# Minibinder substitutions against a MaoC-like domain-containing protein

The target, a MaoC-like domain-containing protein: MTPTKPRPTTAHIVLDKTFSQADFDAFARLSGDDNPIHVDPDFAAGTRFAKTVAHGALLCSVLRGLVAQIRPAARQIRQDTQYPAPSPVGEPLRFEAETTGETPDGMVIALKVTRLGDGVVTCLGQTEVTA

The 90-residue starting binder: RDLHPIIRLRIEEEEQADGRTHVRVYANGRLWAQGPVSAEELAEADALMASLMTGDALENIEDRAPQALDFDSRRGSSSLSAFYPRLERV

The predicted pose of the binder on its target:
Amino acid sequence: MTPTKPRPTTAHIVLDKTFSQADFDAFARLSGDDNPIHVDPDFAAGTRFAKTVAHGALLCSVLRGLVAQIRPAARQIRQDTQYPAPSPVGEPLRFEAETTGETPDGMVIALKVTRLGDGVVTCLGQTEVTA
Amino acid sequence: RDLHPIIRLRIEEEEQADGRTHVRVYANGRLWAQGPVSAEELAEADALMASLMTGDALENIEDRAPQALDFDSRRGSSSLSAFYPRLERV
């Protein structure tokens, strides 16, 4: 059987992941972003977050890894993400990337991070990548 | 001082005629940083992002790029510098 036309790649990739404080500390050293909300549990305990929270860039890094599984050679054209709630240390998180459309230049992939303990969305948005 | 994290992040990446990519990062609606990024830098960022999907990758990150981390004194919004170390803050 021979395919009669190419098909666009469609996918929904899900990854469950929990970060430790050591993970946050390592990312802070890598990124240079040592804001105490990410790396100082005593500081975080005095805030409305109560615990240290993930860098937004760390969440994006995991999501971009899922995007690469959908489109390994693609390059990002744009990303637009919001962070409506924190992703605390030790919290099981669900990362999702799902194809939602095509553009003349590529593909739109929806991005989402959800806290599994209470269902709160901590990152929501999309990226557009090349074909 | 404002301790709010970045609530919204928008990144625009435009390929240039010389093969580099001009990256603009908007934080909370304001242009935060921009600049050219080479194809090699983008490939390194993609590899780093892929490695972060595993738990063991974070231990190796400190070994791979310790000298590239110029921290912006404006806390809470500089973590993208791990991936785009030559972007200029606005």
């Amino acid at each position: 059987m021979t395919p009669t036309k190419p098909r666009p790649t469609t996918a929904h990739i899900v990854l469950d992941k929990t970060f430790s404080q050591a993970d946050f500390d390592a990312f802070a050293r890598l990124s240079g972003d040592d804001n105490p909300i990410h790396v100082d549990p005593d500081f975080a305990a005095g805030t409305r977050f109560a615990k240290t929270v993930a860098h937004g860039a760390l969440l994006c890094s995991v999501l971009r890894g899922l995007v690469a599984q959908i489109r390994p050679a693609a390059r990002q054209i744009r990303q637009d993400t919001q962070y409506p709630a924190p992703s605390p240390v030790g919290e099981p998180l669900r990362f999702e990337a799902e194809t939602t459309g095509e553009t003349p230049d590529g593909m739109v992939i929806a991005l989402k991070v959800t806290r599994l303990g209470d269902g709160v969305v901590t990152c929501l948005g999309q990226t557009e990548v090349t074909a | 001082r404002d301790l709010h994290p970045i609530i919204r992040l928008r990144i625009e990446e435009e390929e240039q005629a010389d093969g580099r990519t001009h990256v603009r990062v908007y934080a909370n609606g304001r242009l935060w940083a921009q600049g050219p990024v080479s194809a090699e830098e983008l490939a390194e960022a993609d590899a780093l992002m892929a490695s972060l999907m595993t738990g063991d990758a974070l231990e190796n990150i400190e070994d791979r790029a310790p000298q590239a981390l110029d921290f912006d004194s404006r806390r809470g919004s500089s973590s993208l510098s791990a991936f785009y170390p030559r972007l200029e803050r606005v």

The site has two parts. An exposed strand of the target, around Q76 to Y83, pairs with the binder's first strand through backbone hydrogen bonds. Nearby, target helices bearing F27, L30, S61 and G65 meet the binder's two helices and the loop between them.

All structures and binding outcomes here come from computation, and none is measured. Each design makes one substitution in the running best, initially the starting binder, and is compared with it.

## The strand and the edges of the interface

Q: Does E12Y improve predicted binding over the running best?

A: No, the two are on a par. Binder strand residue E12 lies against target R78 and forms a salt bridge with it. Tyrosine keeps the packing but gives up the charge pair, which suggests that this bridge is dispensable. E12 stays.

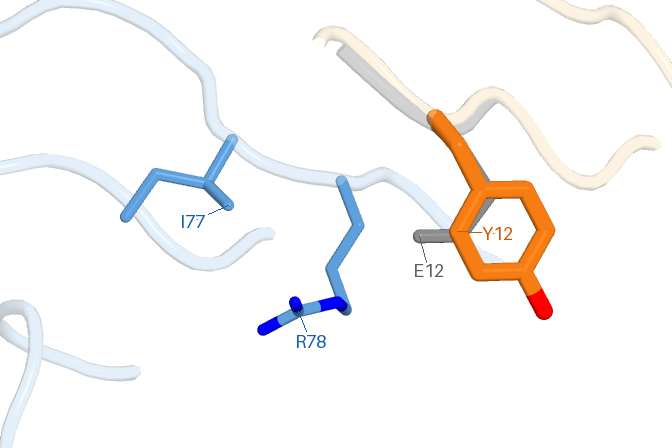
E12Y beside target I77 and R78, with the old side chain gray, the new one orange and target residues blue. The close-ups each come from a single predicted structure, whose polar contacts are dashed; the text goes by what most predictions agree on, which may be fewer bonds.

Q: How does predicted affinity change with A50S?

A: It holds steady. A50, in the binder's first helix, only grazes target G65, and serine brushes G65 and A68. Elsewhere, binder H4 gains contact with target P86. The added hydroxyl seems to find little to do, and A50 stays.

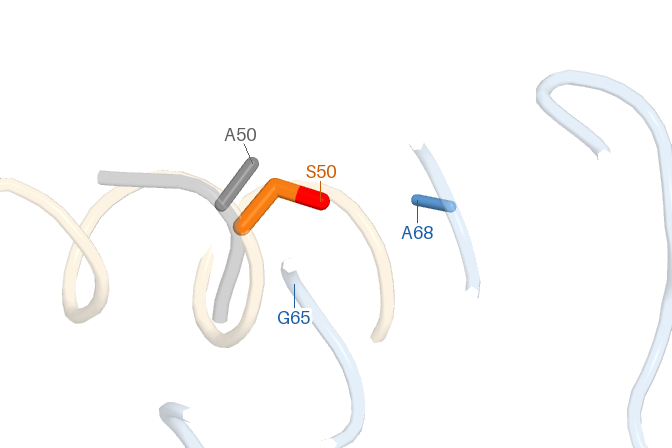
A50S with target G65 and A68.

Q: Does H4Q cost anything in modelled binding?

A: No, binding is predicted to hold. H4, in a loop near the binder's N-terminus, makes only glancing contact with target R48. Glutamine finds no lasting partner, and the binder shifts on the target. The substitution is not kept.

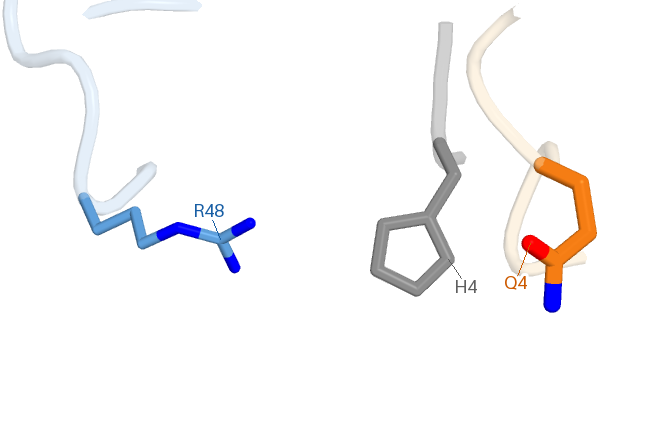
H4Q with target R48.

Q: Is H4E bad news for predicted binding?

A: No, it is neutral news. Glutamate could in principle pair with target R48, but it loses even histidine's light touch. The salt bridge from binder E62 to target R29 also disappears. Position 4 appears to contribute little, and H4 stays.

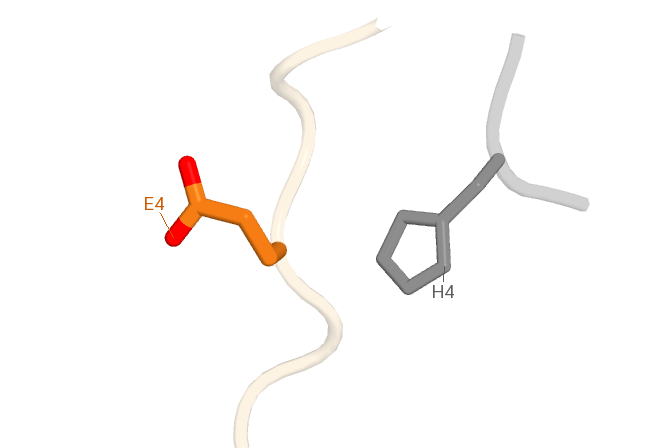
H4E, with the old binder overlaid on the new pose and no target residue near enough to draw.

Q: What does E13F do to predicted affinity?

A: It raises it. Binder strand residue E13 rests against target Q76 and I77, hydrogen bonds to Q76 and pairs its backbone with I77. Phenylalanine gives up the bond to Q76 but keeps the rest. A broad nonpolar ring plausibly covers this surface better, and it avoids the cost of stripping water from a charged group. This design becomes the running best.

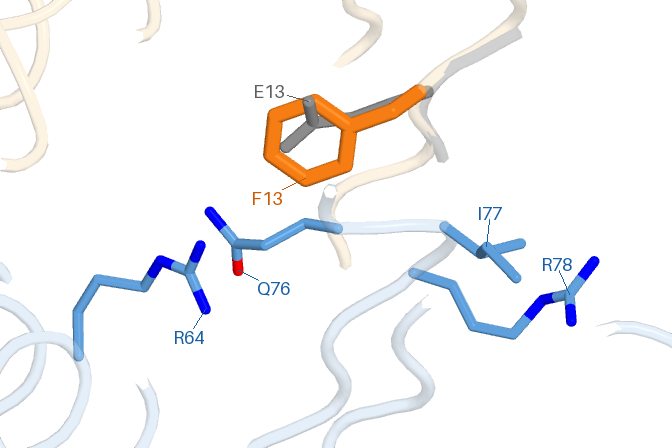
E13F among target R64, Q76, I77 and R78.

Q: Does F13Y do anything to predicted binding?

A: Not really. Tyrosine preserves the packing against target Q76 and I77 and the backbone bond to I77, while restoring a hydrogen bond to Q76. Since that brings no clear gain, the ring is probably what counts. F13 stays.

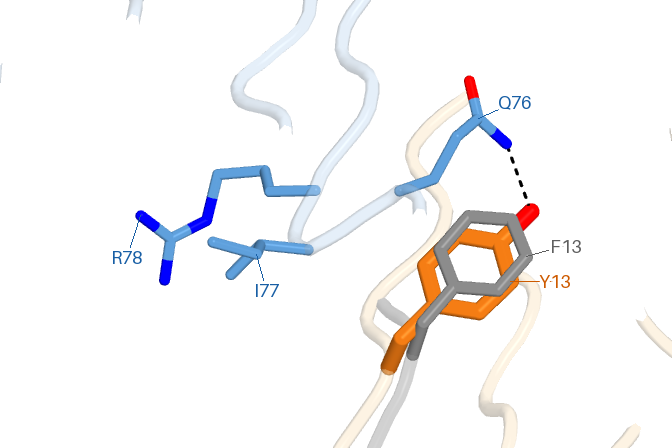
F13Y beside target Q76, I77 and R78.

## The binder loop and the charged side chains

Q: Is the I61P design predicted to bind better than the running best?

A: Yes, it is. In the loop between the binder's helices, I61 leans on target L30, whereas proline sits against A26. Binder L58 also gains contact with target F19, while binder I11, M53 and A82 lose packing with target Q79, L15 and L30, respectively. Proline restricts the backbone and may hold the loop in a shape that seats L58 well. This design is the new running best.

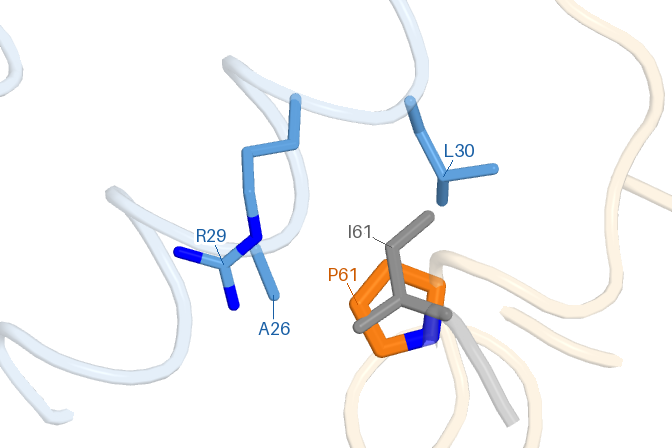
I61P near target A26, R29 and L30.

Q: What change in predicted affinity comes from E12Y, now alongside F13 and P61?

A: Essentially none. The salt bridge to target R78 goes, and tyrosine merely skims I77 and R78. Meanwhile, binder R10 gains a salt bridge to target D80, and binder I11 regains packing with Q79. These may compensate, or the R78 bridge may simply matter little. E12 stays.

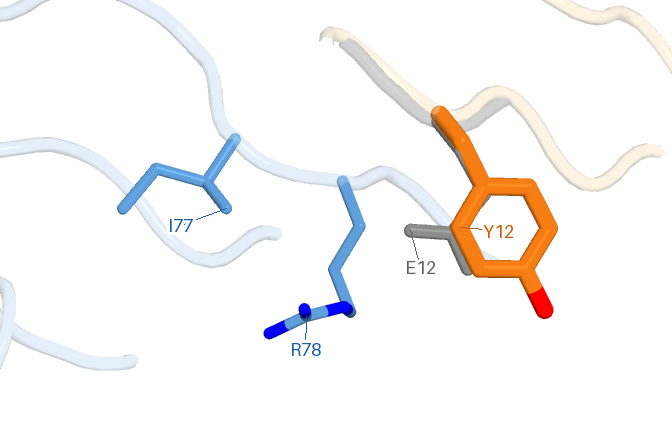
E12Y next to target I77 and R78.

Q: Is there a predicted cost to E62D?

A: No, modelled binding holds. Binder loop residue E62 forms a salt bridge with target R29, and so does the shorter aspartate. Arginine's long, flexible side chain can presumably accommodate either acid. E62 stays.

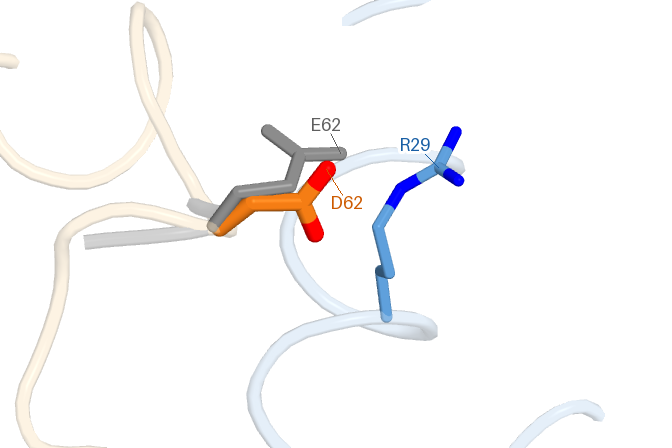
E62D with target R29.

## The second helix and the neighbouring strand

Q: Does F83P spell trouble for predicted binding?

A: Yes, it suffers. F83, in the binder's second helix, meets target F27, ring against ring. Proline makes no persistent contact with the target and, lacking a backbone amide hydrogen, may also distort the helix. Binder I11 gains packing with target Q79, and binder S79 a backbone hydrogen bond to D33, but these do not make up the loss. F83 stays.

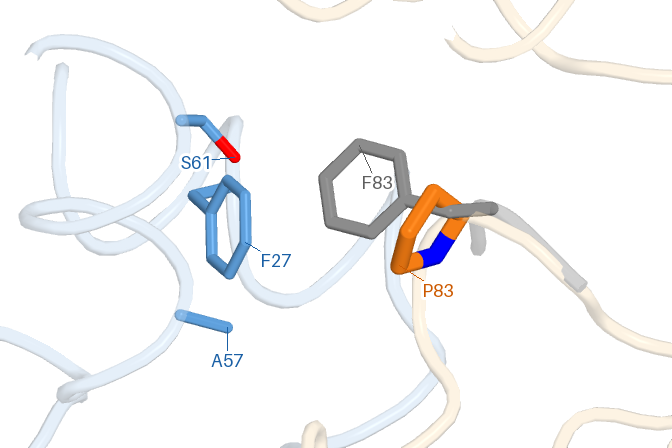
F83P near target F27, A57 and S61.

Q: What effect does R10Y have on expected affinity?

A: It leaves it about the same. Binder strand residue R10 lies against target D80, and tyrosine spans both D80 and R78. Binder I11 picks up contact with target Q79, but the salt bridge from binder E12 to R78 is lost. The exchange looks roughly even, and R10 stays.

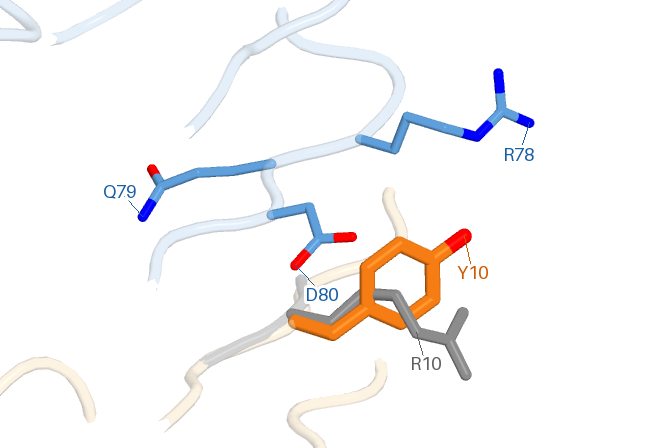
R10Y alongside target R78, Q79 and D80.

Q: Does S81Y make any difference to predicted binding?

A: Yes, it strengthens it. S81, in the binder's second helix, hydrogen bonds to the backbone of target S31. Tyrosine loses that bond and forms no consistent target contact, so the contacts do not explain the gain. An effect on the binder's own fold is possible but unproven. This design becomes the running best.

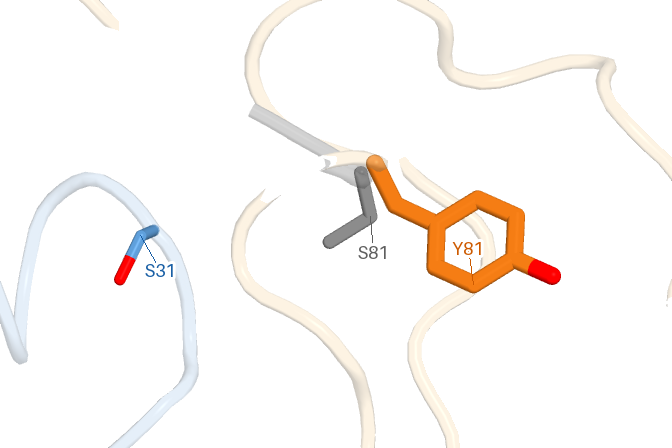
S81Y near target S31.

## Strand pairing and the helical face

Q: Does F13P give better predicted binding than the running best?

A: No, it declines sharply. Proline touches target I77 and R78, but loses phenylalanine's packing with Q76 and the backbone hydrogen bond to I77. With no amide hydrogen to donate, it probably disrupts the strand pairing.

The changes spread: binder E15 loses its salt bridge to target R75, binder L52 leaves target S61, and binder F83 moves from target F27 to S61. New contacts from binder I11 and S79 do not offset this. F13 stays.

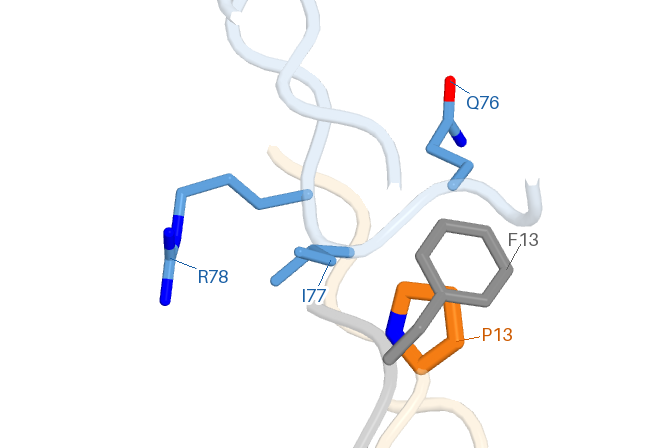
F13P beside target Q76, I77 and R78.

Q: How does predicted affinity respond to L58Q?

A: It falls steeply. Binder loop residue L58 nestles among target F19, D23, A26 and F27, a largely nonpolar patch. Glutamine has no stable contact with the target, probably because its polar amide is better off in water.

Binder M53 also loses its backbone bond to target K17, P61 its packing with A26, and E62 its bridge to R29, while binder I6 gains contact with target P84. Leucine appears to anchor the whole loop, and it stays.

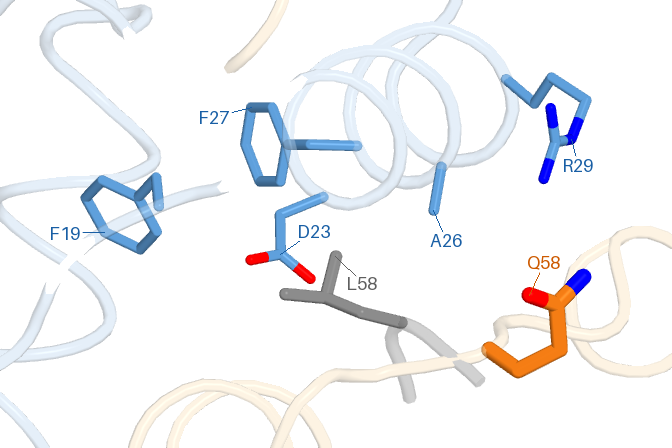
L58Q among target F19, D23, A26, F27 and R29.

Q: Does F13R cost the design any predicted binding?

A: Yes, a great deal. Arginine retains the packing with target Q76 and I77 and the backbone pairing, and adds a hydrogen bond to the Q76 backbone. However, it brings a positive charge close to target R64, and repulsion is the likely problem.

Binder M53 and F71 also lose contacts with target K17 and G32, while binder I11 and S79 gain contacts with Q79 and D33. F13 stays.

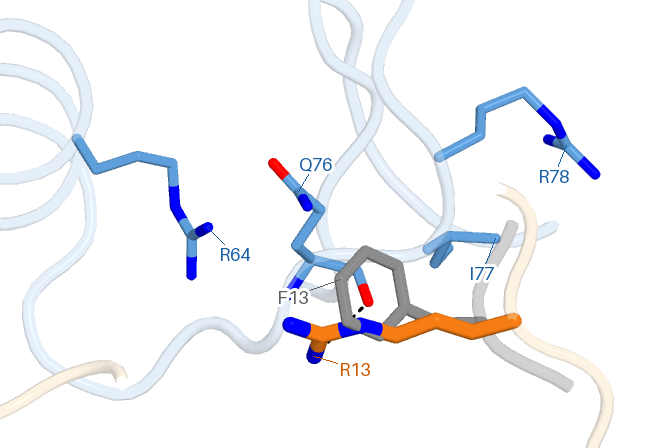
F13R with target R64, Q76, I77 and R78.

Q: Is I11F bad news for modelled binding?

A: No, the prediction is about level. Binder strand residue I11 pairs its backbone with target Q79, and phenylalanine keeps that bond while adding side-chain packing. Binder Y84 gains a hydrogen bond to target Q76, but binder D46 loses its salt bridge to R64. The larger side chain brings no net benefit, and I11 stays.

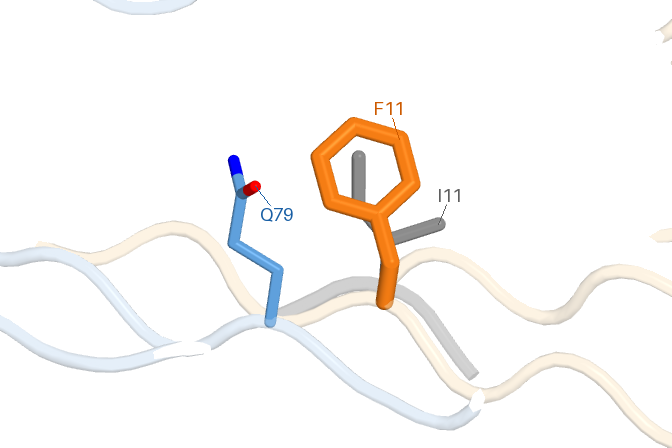
I11F against target Q79.

## What the target wants from a binder

The best design overall carries E13F, I61P and S81Y. It is predicted to bind far better than the starting binder, and its interface is modelled with confidence.

Its sequence: RDLHPIIRLRIEFEEQADGRTHVRVYANGRLWAQGPVSAEELAEADALMASLMTGDALENPEDRAPQALDFDSRRGSSSLYAFYPRLERV

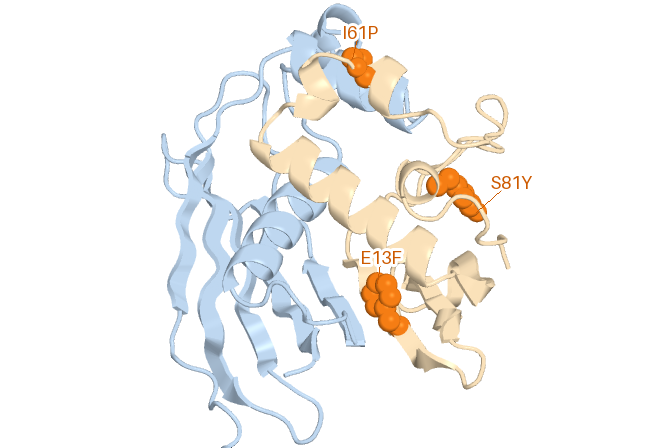
The whole final complex, with the target pale blue, the binder pale orange and the side chains that differ from the start as orange spheres.

The predictions favor an unbroken strand pairing, with binder positions 7, 9, 11 and 13 bonded to the backbones of target Y83, T81, Q79 and I77. Position 13 does best with an uncharged aromatic ring, either F or Y.

On the helical face, they favor nonpolar side chains around target F27, notably binder L58 and F83. Binder L48, M49, L52 and M53 also line this face, though they are not varied here. Proline suits loop position 61, and tyrosine is preferred at 81 for reasons that remain unclear. Binder positions 4, 10, 11, 12, 50 and 62 tolerate the substitutions tried, and the salt bridges to target R78 and R29 can each be lost without a clear predicted penalty.

The predictions argue against proline at strand position 13 or helix position 83, a positive charge at 13 beside target R64, and a polar side chain such as glutamine in place of L58.